# Editing an antibody Fv against Sulfurisphaera tokodaii glutamine–fructose-6-phosphate aminotransferase (GlmS)

Target sequence: VIEEIKNAERVIVIGAGTSYHAGLYFSIELNRLGINSLPVIASEYYNVRSKKGDLVFAISQSGETIDVLQGIRMMRNSGAKIISLTNVIESAIARESDYKIYMRAGPEIGVAATKTFTTQLASILFILSVLKKENLKKMEK

Starting Fv, numbered sequentially along each chain: VH: EVQLVQSGAEVKKPGATVKISCKVSGGTFSSYAIHWVQQAPGKGLEWMGRINPSGGSTYYNQKFKDKATITADKSTDTAYMELSSLRSEDTAVYFCARGTYSGWSAPDYFDYWGQGTLVTVSS VL: DIQMTQSPSSVSASVGDRVTITCKASQGIDSYVAWYQQKPGKAPKLLIYAADSLQSGVPSRFSGSGSGTDFTLTISSLQPEDFATYYCQQYDSWTFGGGTKVEIK

All structures and binding changes here were predicted by computer, not measured.

## Round 1: heavy G103→S + light W94→Y

Heavy G103 grazed target Y45, while light W94 had no steady partner. The pair was predicted to be neutral and was dropped. Serine still only brushed Y45, and the tyrosine stayed unengaged. A new hydrogen bond from heavy D108 to target N77 brought no net gain.

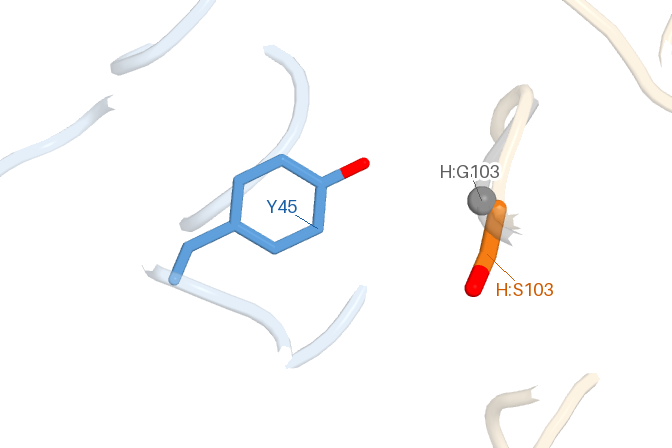
Heavy G103→S near target Y45, with old side chains in gray, new ones in orange and target residues in blue. Here and below, any dashes link polar atoms that lie close in one sampled model; a bond that most other predictions lack is treated as absent in the text.

## Round 2: heavy S105→T + light D30→E + light W94→Y

Light D30 formed a salt bridge with target R49, heavy S105 skimmed target Y46, and light W94 was unengaged. This design came out ahead in the prediction and became the parent sequence. The longer glutamate kept the bridge, the other new residues made no lasting contact, and heavy G103's backbone gained a hydrogen bond to target Y45. A better-seated heavy loop may explain the gain, though no single edit can be credited.

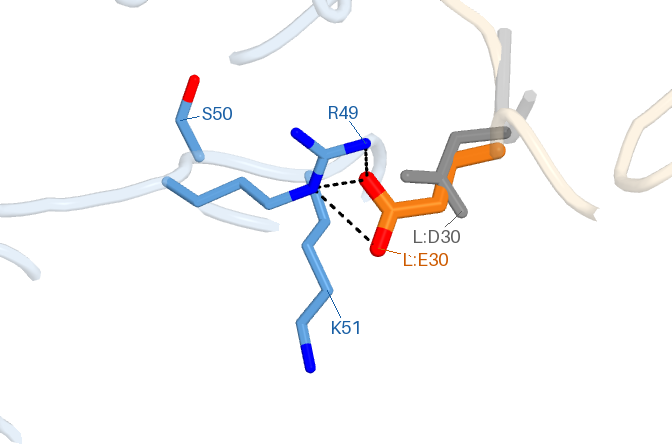
Light D30→E beside target R49, S50 and K51.

## Round 3: heavy S57→Y + light E30→D

Heavy S57 had no regular target contact, and light E30 paired with target R49. The variant ranked lower and was discarded. Aspartate held the bridge and tyrosine found no partner, but heavy G103 lost its bond to target Y45 and heavy W104 slipped off target Y46. Those indirect losses may account for the drop.

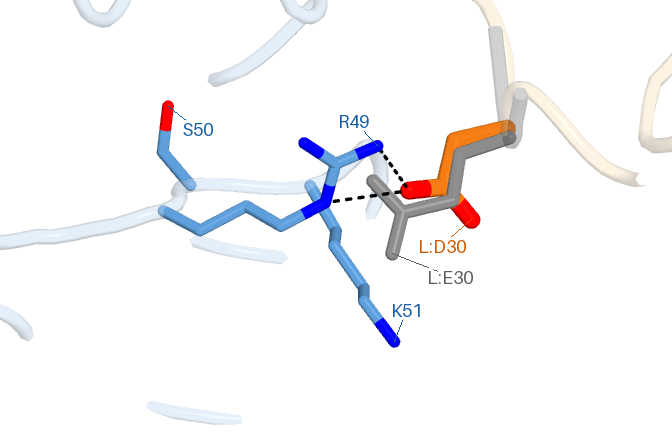
Light E30→D beside target R49, S50 and K51.

## Round 4: heavy Y101→Q + heavy S102→N + heavy W104→L

In CDR-H3, heavy Y101 nestled against target Y45, R73 and M74, heavy S102's backbone hydrogen-bonded to target Q70, and heavy W104 leaned on target Y46. The edits were predicted to destabilize the complex severely and were rejected. No reliable binding arrangement emerged, so the new contacts are unknown. Removing two aromatic rings plausibly cost too much buried surface.

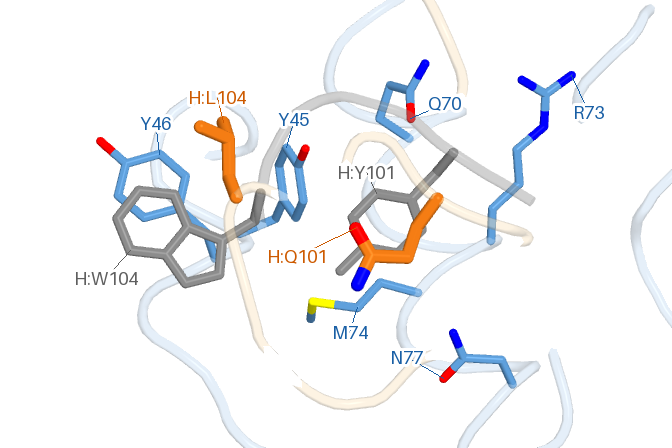
Heavy Y101→Q + W104→L with target Y45, Y46, R73 and M74.

## Round 5: heavy S31→T + heavy S102→R + heavy W104→E + light Y91→L

Both serines bonded to target Q70 through their backbones. Heavy W104 lay against target Y46, and light Y91 rested on target N77 and hydrogen-bonded to its backbone. The result ranked about level, leaving the parent sequence unchanged.

Both Q70 bonds survived, arginine added a salt bridge to target D67, and glutamate still met Y46. However, leucine lost hold of N77, and heavy G103 lost its bond to target Y45. Gains and losses may have cancelled.

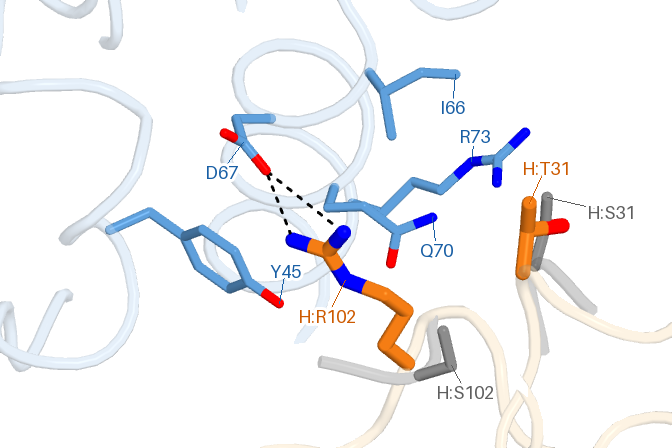
Heavy S102→R + S31→T near target D67, Q70 and R73.

## Round 6: heavy W104→Y + heavy A106→S + light E30→D + light S93→D

Heavy W104 contacted target Y46, heavy A106 grazed target M74, light E30 bridged to target R49, and light S93 had no partner. Predicted to stabilize the complex, this set became the parent sequence.

Tyrosine preserved the Y46 contact, aspartate kept the bridge while settling against target K51, and heavy G103's backbone gained a bond to target Q70. Light Y32, though, came away from target N77. Since E30→D also appeared in round 3's setback, its value may depend on context, or the gain arose elsewhere.

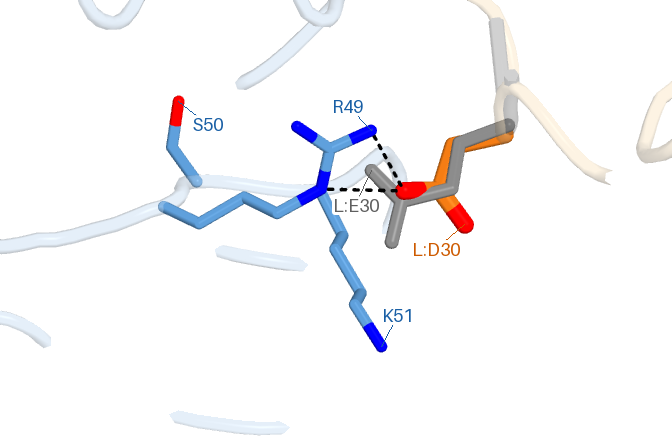
Light E30→D with target R49, S50 and K51.

## Round 7: heavy T28→E + heavy S106→A + light S53→D

Heavy T28 was unengaged, while heavy S106 and light S53 just reached target M74 and K52, respectively. The prediction hardly moved, and the edits were set aside. Aspartate formed a salt bridge with K52, glutamate brushed target R73, and alanine made no steady contact. The new charge pair may have done little more than repay the cost of shedding water.

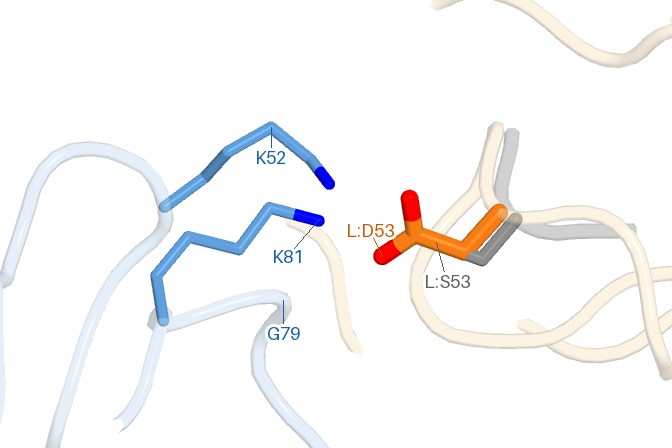
Light S53→D near target K52, G79 and K81.

## Round 8: heavy Y59→S + heavy Y104→W + light S53→D

Heavy Y59 lacked a partner, heavy Y104 rested on target Y46, and light S53 skimmed target K52. By the score this was roughly a tie, so nothing carried forward. The K52 bridge appeared again, and tryptophan maintained the Y46 contact, suggesting that either aromatic ring suited that spot.

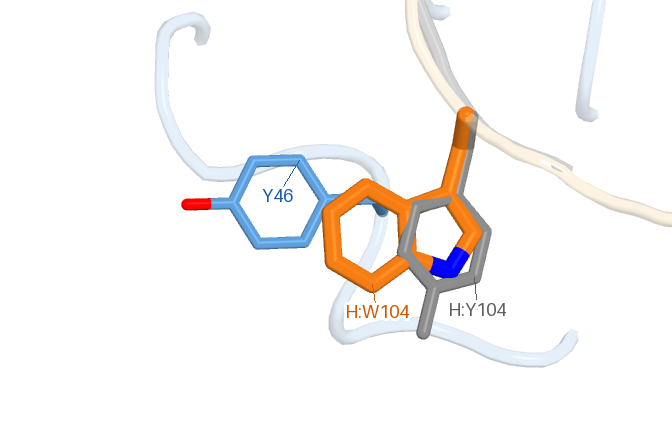
Heavy Y104→W beside target Y46.

## Round 9: heavy R50→I + heavy Y59→S

Neither CDR-H2 residue engaged the target consistently. Their replacement was predicted to be neutral and was not kept. The new side chains also stayed unengaged. Elsewhere, heavy P107 and Y109 gained contacts with target N77 while heavy Y32, Y101 and G103 lost some with target R73 or Q70, possibly an even trade.

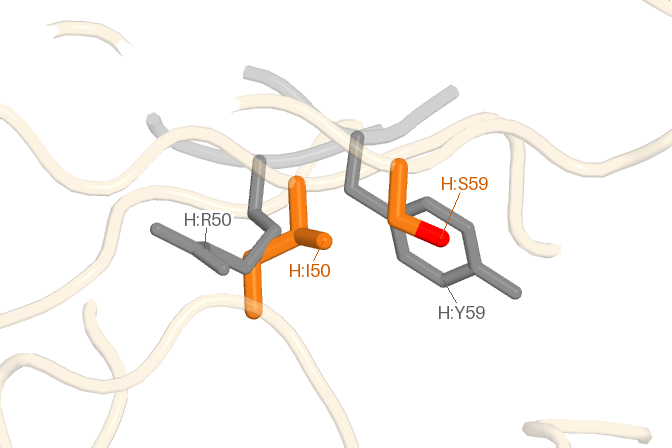
Heavy R50→I + Y59→S, with no target residue near enough to draw.

## Round 10: heavy S31→D + heavy Y59→S + light S53→D

Heavy S31's backbone bonded to target Q70, heavy Y59 was unengaged, and light S53 grazed target K52. The variant ranked alongside the parent sequence, which stayed. Heavy D31 retained the backbone bond and bridged to target R73, while light D53 bridged to K52. Perhaps offsetting this, heavy Y101 came away from R73, and light D30 from target K51.

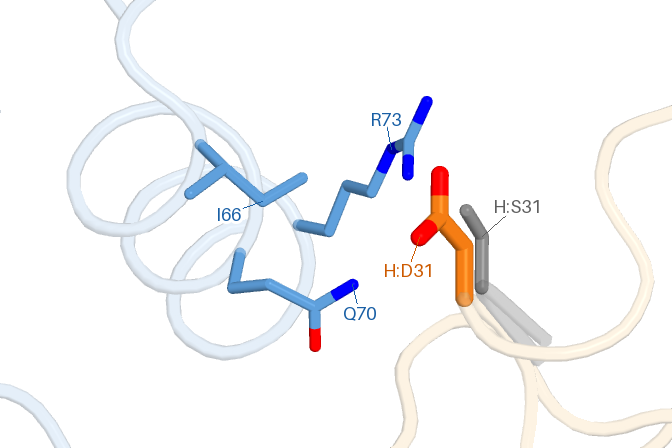
Heavy S31→D near target I66, Q70 and R73.

## Round 11: heavy Y59→S + light G28→D + light S53→D

Of these residues, only light S53 reached the target, faintly, at K52. The design was slightly superior by the score and became the parent sequence. Light D53 bridged to K52 and light Y32 regained target N77, but both had also happened in neutral rounds. Light D28 found no steady partner, although longer-range attraction to the target's basic patch might have helped.

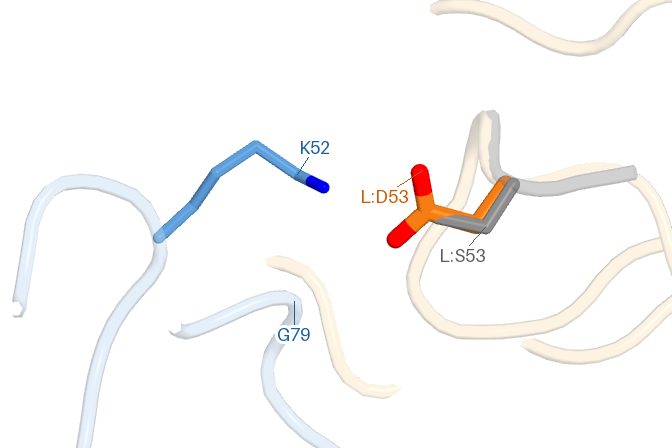
Light S53→D beside target K52 and G79.

## Round 12: heavy T100→S + heavy Y101→M

Heavy T100 hydrogen-bonded to target N77, and heavy Y101 spanned target Y45, R73 and M74. This pair came out far behind in the prediction and was discarded. Serine kept the N77 bond, but methionine held only M74. Heavy S31 and Y32 also lost their grip on target Q70 and R73. Together with round 4, this suggested that the tyrosine ring organized neighboring contacts, though it was never edited alone.

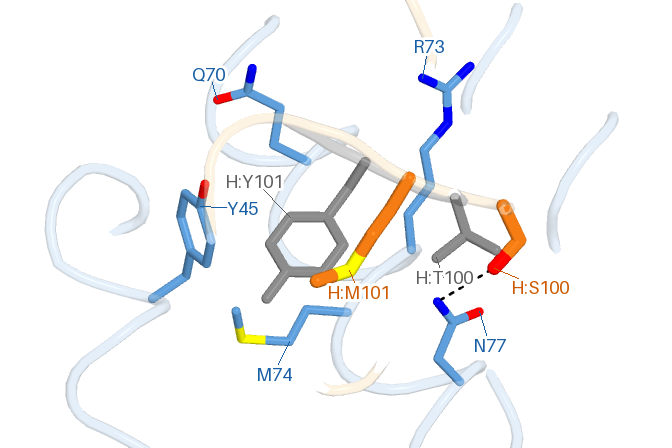
Heavy Y101→M + T100→S among target Y45, R73, M74 and N77.

## Round 13: heavy S106→A + light V33→L + light A34→N

None of the three had a steady target contact in the parent sequence. Together, the edits were predicted to be deleterious and were dropped. Alanine grazed target M74, while light Y32 gained a hydrogen bond to target S50 but left target N77. The bulkier light-chain residues, still unengaged, may have nudged CDR-L1 out of position.

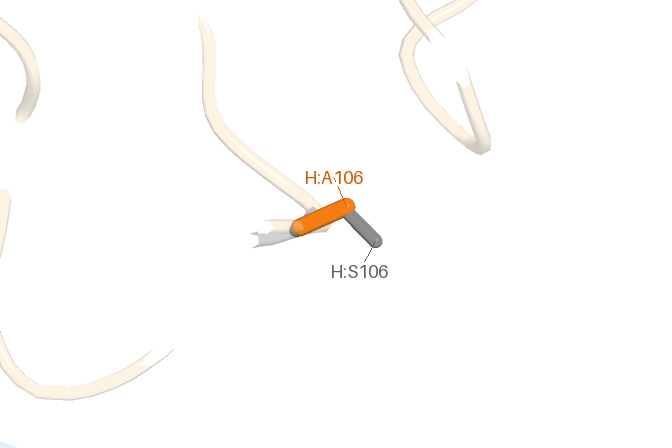
Heavy S106→A, with no target residue within drawing range.

## Round 14: heavy S106→A + light D28→G + light D53→S

Light D53 bridged to target K52, whereas heavy S106 and light D28 had no regular partners. These reversions ranked slightly lower, and the parent sequence stood. Serine merely brushed K52, so the lost bridge and reduced negative charge offer a plausible explanation.

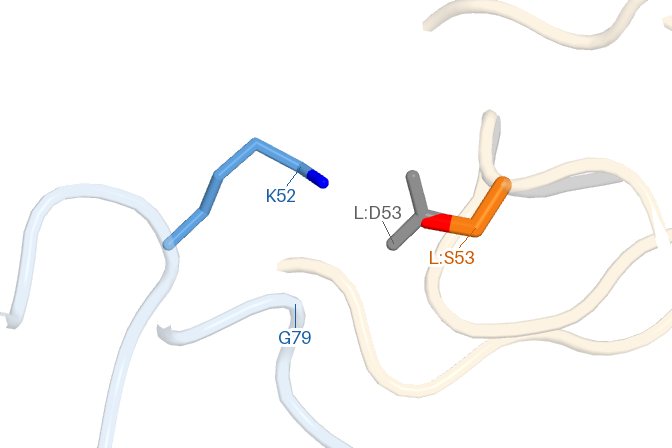
Light D53→S beside target K52 and G79.

## The final design

Round 11 supplied the best design, carrying heavy Y59→S + W104→Y + S105→T + A106→S and light G28→D + S53→D + S93→D + W94→Y. It ranked far higher than the start, with moderate confidence in its predicted interface.

Final sequence: VH: EVQLVQSGAEVKKPGATVKISCKVSGGTFSSYAIHWVQQAPGKGLEWMGRINPSGGSTSYNQKFKDKATITADKSTDTAYMELSSLRSEDTAVYFCARGTYSGYTSPDYFDYWGQGTLVTVSS VL: DIQMTQSPSSVSASVGDRVTITCKASQDIDSYVAWYQQKPGKAPKLLIYAADDLQSGVPSRFSGSGSGTDFTLTISSLQPEDFATYYCQQYDDYTFGGGTKVEIK

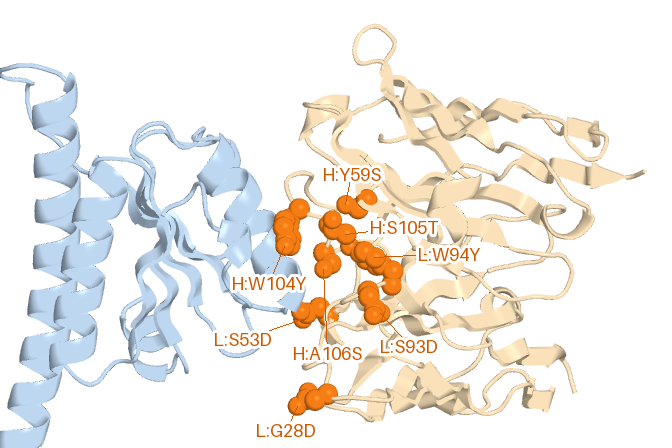
The final complex, with the target in pale blue, the binder in pale orange and altered side chains as orange spheres.

## What this target wants

The predictions favored an aromatic center: tyrosine at heavy 101 against target Y45, R73 and M74, and tyrosine or tryptophan at heavy 104 against target Y46, although glutamate was tolerated there in one combination. Around it, heavy Y32 held target R73, backbone bonds secured target Q70, and heavy T100 and Y109 joined light Y32 and Y91 around target N77.

They also favored acidic side chains at light 30 and 92 for target R49, and at light 52 and 53 for target K52. Extra salt bridges, however, accompanied slight predicted gains at best. The modelled setbacks argue most strongly against replacing heavy Y101, and more tentatively against enlarging light 33 and 34.